Fitting a nanobody to a cationic and aromatic site on a YdhG-like protein

A surface that mixes tryptophans and methionines with lysine-rich loops poses a chemical problem: whatever covers its oily parts also risks stripping water from the charges nearby. The target here, a YdhG-like domain-containing protein from Bacteroidota, presents such a site to a nanobody.

Target sequence: MEALENYYLNKTEPNQSCLLALRSIILNQDKDINETQKWGMPCFCYKKKIFCYLWTNKKTNEPYILMVEGKLLDFPELEEGDRKKMKVLKVNPNQDLPIKTIETILQKALEFYRI

Starting nanobody: QVQLVETGGGLVQPGGSLRLSCTASGFDIDDRMFRWVRQAPGKGLEWLSGILIMVDHETYADSVKGRFTISRDNAKNTLYLQMNSLQPDDTAVYFCAAVVDESDSIFSRYGGRTYWGQGTQVTVSS

Structure prediction before any mutation:
């Protein structure tokens, strides 16, 4: 409880508000999504399976969602990098959140967890 | 079969540089936490550096900060430790270790289930 809340509360704006908004968006996608913390990162699980993480880019400090089953998702907004399984959805904290796009990606990802 | 193999040790002069490699087999490194640890003659284990690969979060002990750099190449399933400005008291056996399952905090030196390599000797001497 304290460590997870401190992750969000210790962020400066605009990142704090952006990350809190992303937290709310992720949790609202399904009643079976819950939040915990792994390796210092907010970690969201669908039931008992890890679904995604929230983090910030080391160089740019830009918020992002790390999609655990990214290899199953084909969206131009998702970046592969040199990862084999996971993909990154960057979120610009200085602009309105692309909520519809984020929810579309999250819901598509959830389809693989529900089967 | 899970295995970590360290290479790149050897004899180097004071002020010199060395790059250690740690190659993993039996698992992919891209979602793991790794650490570099050393043991000098007659001393206990000293944690040097760690990396949580999936987000490239790197940590360093104060004794090596600025001199050592941890990095990785996921395609080669390999971690590196670049060691610069080496001094005689850096002489040690260097180990890499993978921390899997039940995640250690990136702030923990040890924890969870850990796989260790056999180590590679680094000797800094004239």
């Amino acid at each position: 409880m304290e460590a997870l809340e401190n992750y969000y509360l210790n962020k400066t704006e605009p990142n704090q508000s952006c990350l809190l908004a992303l937290r709310s968006i992720i949790l609202n996608q399904d009643k079976d999504i819950n939040e915990t913390q792994k390796w210092g990162m907010p970690c969201f699980c669908y039931k008992k399976k890890i679904f995604c993480y929230l983090w910030t880019n080391k160089k740019t400090n830009e918020p992002y969602i790390l999609m655990v089953e990214g290899k199953l998702l084909d969206f131009p907004e998702l970046e592969e990098g040199d990862r084999k399984k996971m993909k990154v959805l960057k979120v610009n904290p200085n602009q309105d959140l692309p909520i519809k796009t984020i929810e579309t990606i999250l819901q598509k990802a959830l389809e693989f967890y529900r089967i | 079969q899970v295995q970590l193999v360290e290479t790149g040790g050897g004899l180097v002069q004071p002020g010199g540089s060395l790059r250690l490699s740690c190659t993993a087999s039996g698992f992919d490194i891209d979602d793991r936490m790794f650490r570099w640890v050393r043991q000098a003659p007659g001393k206990g284990l000293e944690w040097l550096s760690g990396i949580l690969i999936m987000v490239d979060h790197e940590t360093y002990a104060d004794s090596v900060k600025g001199r050592f750099t941890i990095s990785r190449d996921n395609a080669k399933n390999t971690l590196y430790l670049q060691m610069n400005s080496l001094q005689p008291d850096d002489t040690a056996v260097y180990f890499c270790a993978a921390v899997v399952d039940e995640s250690d905090s990136i702030f923990s030196r040890y924890g969870g289930r850990t796989y260790w390599g056999q180590g590679t000797q680094v000797t800094v001497s004239s």

All structures, and all gains, losses and ties in binding, are computed rather than measured. Each step compares one mutation with the baseline, the best design so far. Mutations are always in the binder, and numbering is sequential along each chain rather than by an antibody scheme.

Step 1 is V55E in CDR2, where Val55 rests against the target's Met41 and Trp55. Under V55E, the interface is predicted to become weaker. No reliable pose emerges, but a likely cause is the cost of pressing a charge against nonpolar side chains. Valine stays.

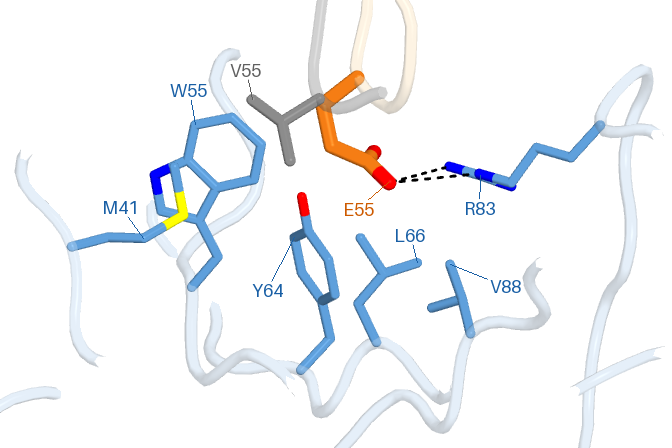
V55E, with the old side chain gray, the new one orange and target residues blue, including Met41, Trp55 and Tyr64. Only one of the repeated predictions is pictured each time, with dashes for its possible hydrogen bonds; the text goes by what most predictions agree on, which may be fewer bonds.

Step 2 is D30N in CDR1, where Asp30 hydrogen-bonds to the backbone of the target's Lys84. The variant is predicted to bind less strongly, and is dropped. Its placement is too uncertain to interpret, but asparagine is about the size of aspartate, which points to the lost charge.

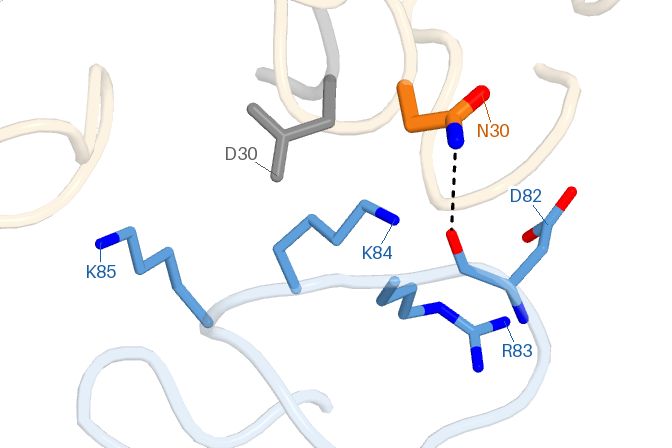
D30N beside the target's Asp82, Arg83, Lys84 and Lys85.

Step 3, D30E, lengthens that same backbone-binding aspartate by one carbon. Predicted binding is better than that of the baseline. Glu30 lies against the target's Arg83 and Lys84 and hydrogen-bonds to the backbone of Lys84, Lys85 and Met86. The extra reach apparently lets the carboxylate engage more of this loop. D30E joins the baseline.

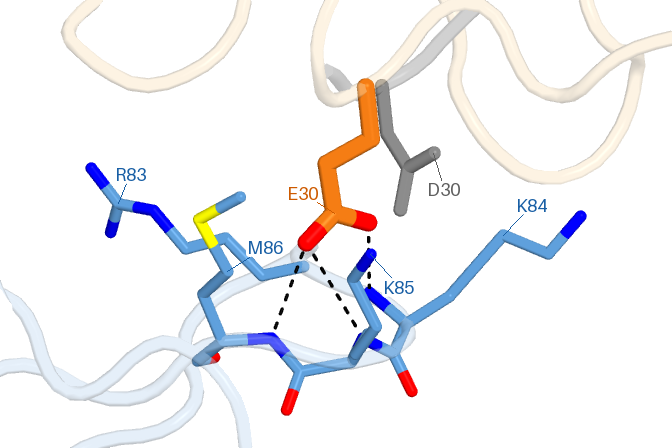
D30E with the target's Arg83, Lys84, Lys85 and Met86.

Step 4 is M54L in CDR2. Met54 nestles among the target's Tyr53, Leu66 and Met86, and its backbone hydrogen-bonds to Arg83. For M54L, computed binding is lower, so methionine stays. Leucine keeps the same partners, and the contacts alone do not explain the loss.

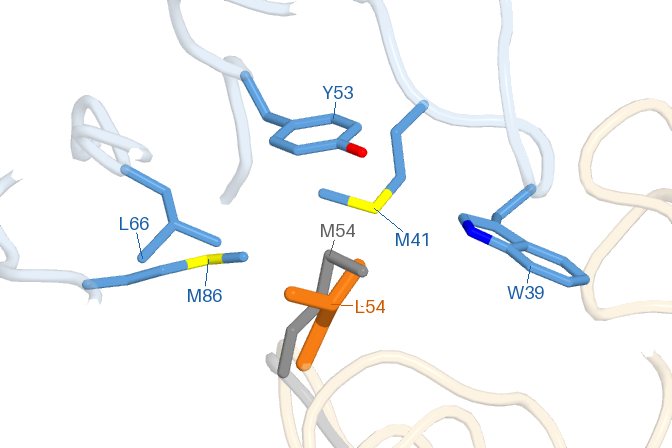
M54L among the target's Trp39, Met41, Tyr53, Leu66 and Met86.

Step 5 is S103Y in CDR3, where Ser103 only grazes the target's Lys38. The variant is expected to bind less tightly than the baseline, and is set aside. Tyr103 finds no lasting partner, the pose shifts, and the binder's Ile106 loses its packing against the target's Trp39. The large ring may not fit the loop's original arrangement.

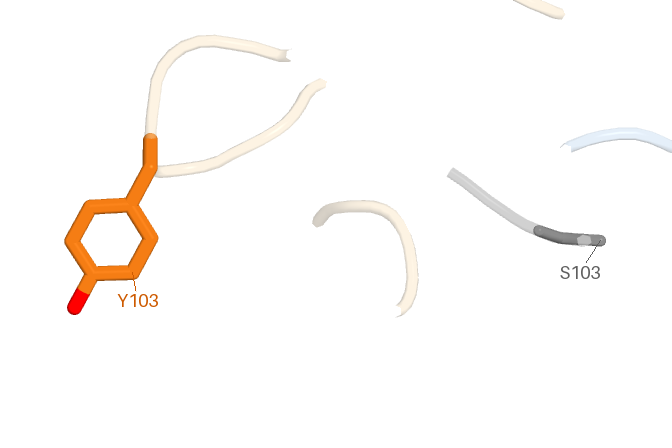
S103Y, with the old binder laid onto the new pose and no target residue close enough to draw.

Step 6 is E102R in CDR3. Glu102 leans on the target's Lys38 and Trp39 and forms a salt bridge with that lysine. The modelled complex holds about as well as before, and the baseline keeps glutamate. Arg102 merely brushes Lys38, suggesting that the salt bridge adds little net benefit here, as is common for ion pairs near water.

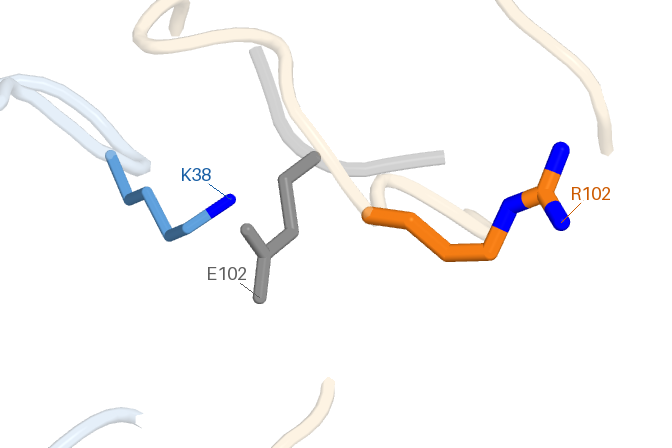
E102R near the target's Lys38, with the old binder laid onto the new pose.

Step 7 is D104Q in CDR3, where Asp104 lightly contacts the target's Gln37, Trp39 and Gly40. Under D104Q, the interface is expected to become stronger. Gln104 itself only skims Trp39 and Gly40, but the binder's Glu102 gains a backbone-to-backbone hydrogen bond with the target's Trp39. The benefit may be indirect, with an acidic loop settling better once it sheds a charge. D104Q is carried forward.

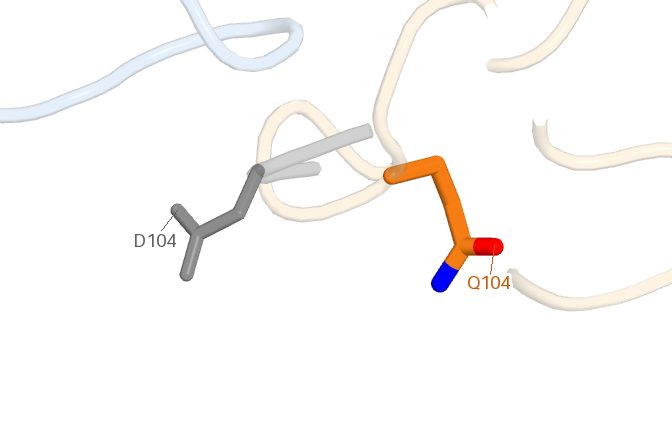
D104Q, with the old binder laid onto the new pose and no target residue near enough to show.

Step 8 is H57E in CDR2, where His57 has no consistent contact with the target. The variant is predicted to bind more strongly. Glu57 hydrogen-bonds to the target's Trp55 and packs against both Trp55 and Lys58, although the binder's Ile106 loses its contacts with the target's Trp39 and Trp55. A carboxylate plausibly suits a spot between an indole NH and a lysine. H57E enters the baseline.

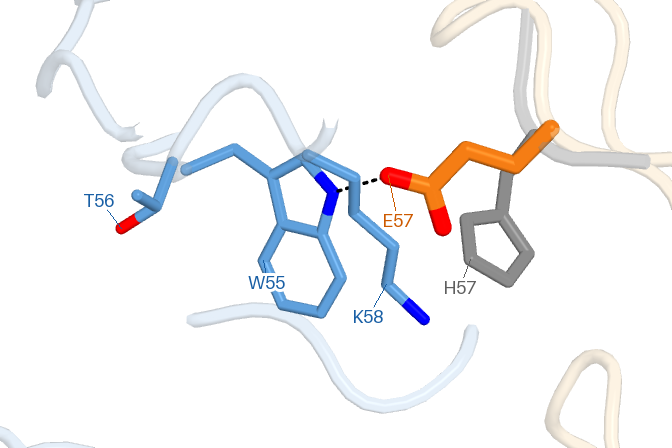
H57E with the target's Trp55, Thr56 and Lys58.

Step 9 tries M54L on this baseline, where Met54 touches the target's Trp39 and Met41 as well as Tyr53, Leu66 and Met86. Predicted binding is worse than that of the baseline, so methionine remains. Leu54 keeps the other contacts but misses Trp39. Since leucine also falls short in step 4 with its partners intact, its branched shape may simply fit less well.

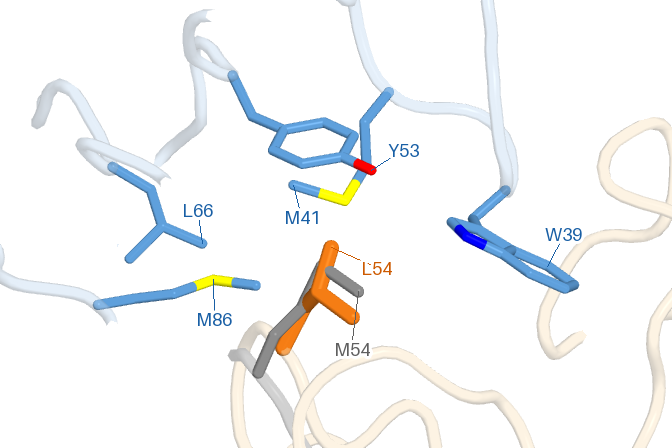
M54L surrounded by the target's Trp39, Met41, Tyr53, Leu66 and Met86.

Step 10 is D101N in CDR3, where Asp101 makes only glancing contact with the target's Trp39. For D101N, modelled binding is lower, and aspartate is retained. Asn101 touches Trp39 just as lightly, so the contacts offer no explanation.

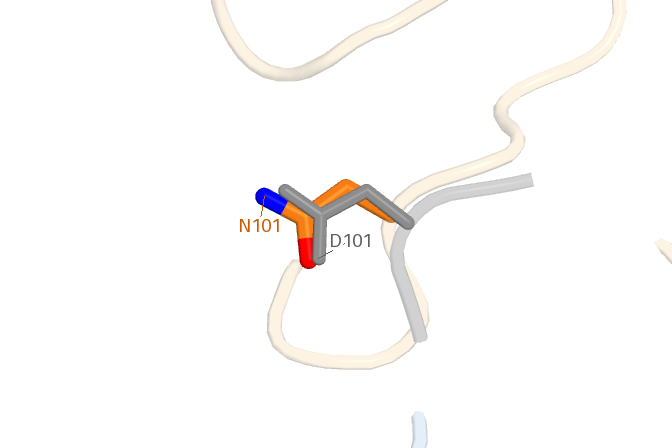
D101N, with no target residue close enough to draw.

Step 11, M54I, alters the methionine cradled by the target's Trp39, Met41, Tyr53, Leu66 and Met86. The variant is expected to bind less tightly than the baseline, and is discarded. Ile54 reaches neither Trp39 nor Met41, and the binder's Leu52 also leaves Met41. The binder's Glu30 trades its hydrogen bond to the target's Met86 for packing on Lys84. This hollow seems to prefer a long, flexible chain to a branched one.

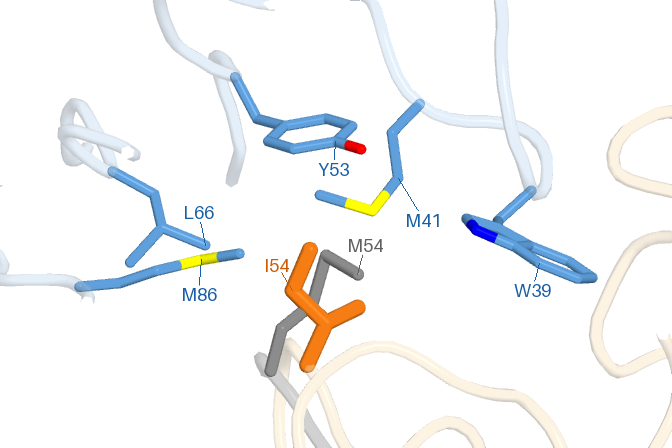
M54I among the target's Trp39, Met41, Tyr53, Leu66 and Met86.

Step 12 is F107Y in CDR3, where Phe107 has no persistent partner on the target. With F107Y, the complex is predicted to stay about as stable as before. Tyr107 finds no partner either, so its hydroxyl presumably has little to do. The baseline is unchanged.

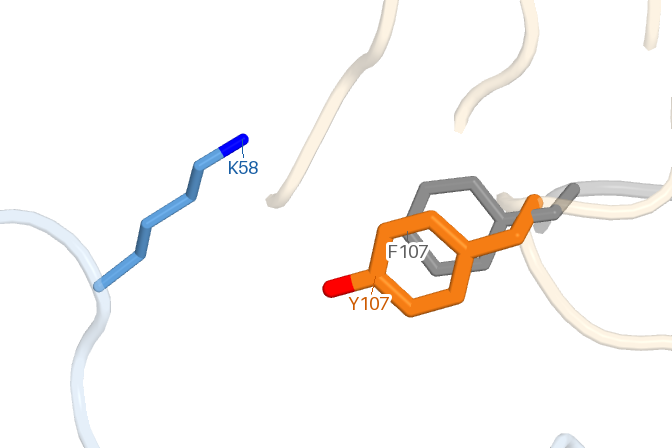
F107Y with the target's Lys58.

Step 13, E57R, reverses the charge of the glutamate that hydrogen-bonds to the target's Trp55 and lies against Lys58. Under E57R, the computed interface becomes far weaker. Arg57 still rests on both residues and hydrogen-bonds to the backbone of the target's Thr56, while the binder's Asp56, Arg72 and Asn74 gain polar contacts. Repulsion from the target's Lys58 probably outweighs these additions. Glutamate stays.

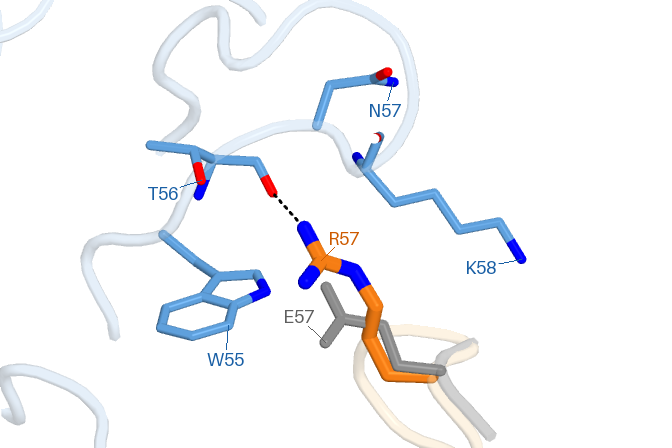
E57R beside the target's Trp55, Thr56, Asn57 and Lys58.

Step 14, E30Y, replaces the glutamate that grips the target's backbone from Lys84 to Met86. The variant is predicted to bind less strongly, and is not kept. Tyr30 lies against the target's Arg83 and Met86 but makes none of those hydrogen bonds. The binder also loses the salt bridge from its Asp31 to the target's Lys85, and the contact from its Met54 to the target's Trp39. Ring packing seems a poor substitute for the carboxylate.

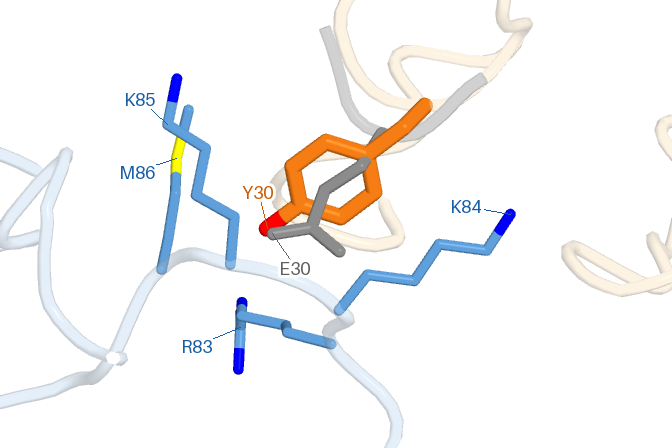
E30Y with the target's Arg83, Lys84, Lys85 and Met86.

Step 15, E57T, returns to the glutamate seated against the target's Trp55 and Lys58. Expected binding is worse than that of the baseline, which keeps Glu57. Thr57 hardly reaches either residue and seems too short to supply the hydrogen bond, besides lacking the charge. New contacts from the binder's Val55 and Glu58, to the target's Tyr64 and Lys58 respectively, apparently do not compensate.

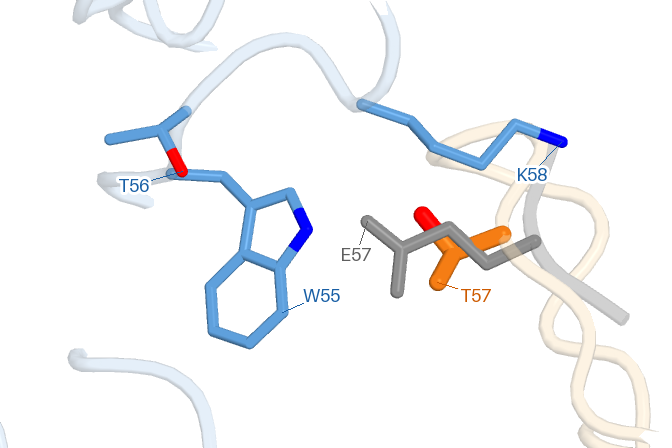
E57T near the target's Trp55, Thr56 and Lys58.

Step 16 is Y110G in CDR3, where Tyr110 makes no sustained contact with the target. For Y110G, predicted binding is about steady, and the baseline stands. Gly110 makes none either, so the ring seems to contribute little to this interface.

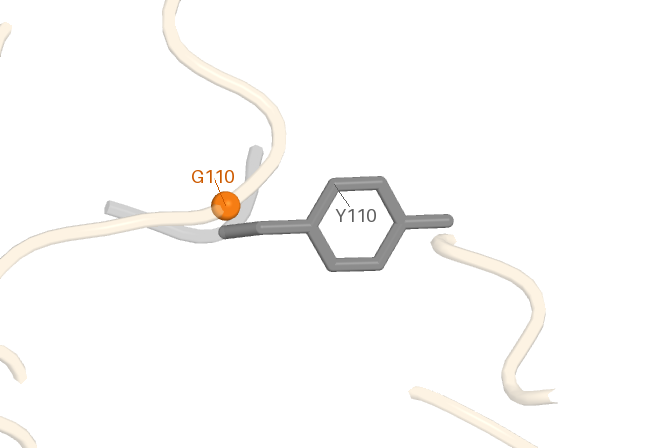
Y110G, with no target residue near enough to show.

Step 17 is S105L in CDR3, where Ser105 skims the target's Trp39 and Gly40. The variant is expected to bind far less tightly than the baseline, so serine stays. Leu105 makes the same faint contacts, but the binder's Glu102 stops packing against the target's Trp39, while the binder's Arg72 gains a salt bridge to the target's Asp82. Added bulk may distort the loop, though these changes hardly explain so large a drop.

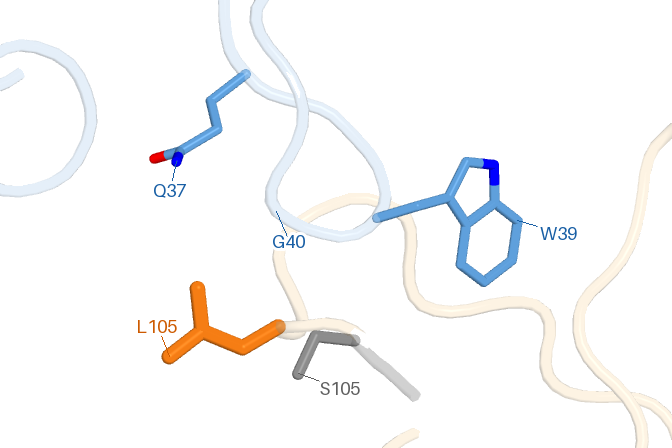
S105L beside the target's Gln37, Trp39 and Gly40.

Step 18 is D31Y in CDR1, where Asp31 forms a salt bridge with the target's Lys85. After D31Y, the modelled complex remains about as strong as before. Tyr31 settles against the target's Lys85 and Met86, and the binder's Glu30 gains packing on the target's Lys84, plausibly offsetting the lost ion pair. Aspartate is retained.

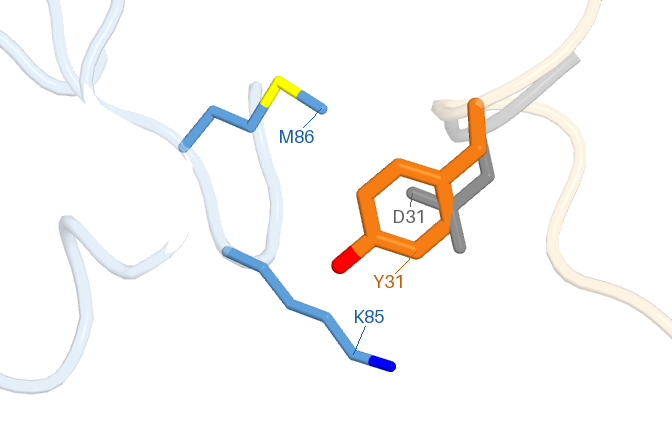
D31Y with the target's Lys85 and Met86.

The best design of the series combines D30E, H57E and D104Q. It is predicted to bind far better than the start, with a confidently modelled interface.

Final nanobody: QVQLVETGGGLVQPGGSLRLSCTASGFDIEDRMFRWVRQAPGKGLEWLSGILIMVDEETYADSVKGRFTISRDNAKNTLYLQMNSLQPDDTAVYFCAAVVDESQSIFSRYGGRTYWGQGTQVTVSS

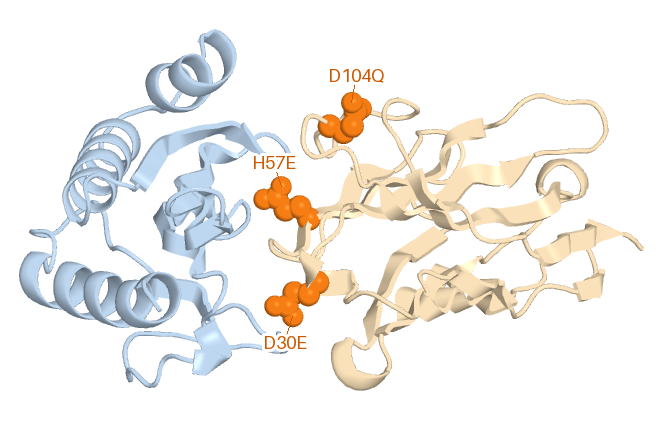
The whole final complex, with the target pale blue, the binder pale orange and the side chains of D30E, H57E and D104Q as orange spheres.

The predictions favor a nonpolar center flanked by acids with enough reach. At the center, the binder does best with unbranched methionine at 54, spanning the target's Trp39, Met41, Tyr53, Leu66 and Met86, and nonpolar valine at 55, against the target's Met41 and Trp55. On the flanks, glutamate is preferred at binder position 30, for the backbone of the target's Lys84 to Met86, and at 57, for the target's Trp55 and Lys58.

In CDR3, near the target's Trp39, the models favor aspartate at 101, neutral glutamine at 104 and small serines at 103 and 105, although all make little direct contact. Binder positions 31, 102, 107 and 110 tolerate the replacements tried. The predictions argue against branching at 54, an acid at 55 and loss of the acid at 30, 57 or 101, and most strongly against a positive charge at 57 or a bulky nonpolar side chain at 105.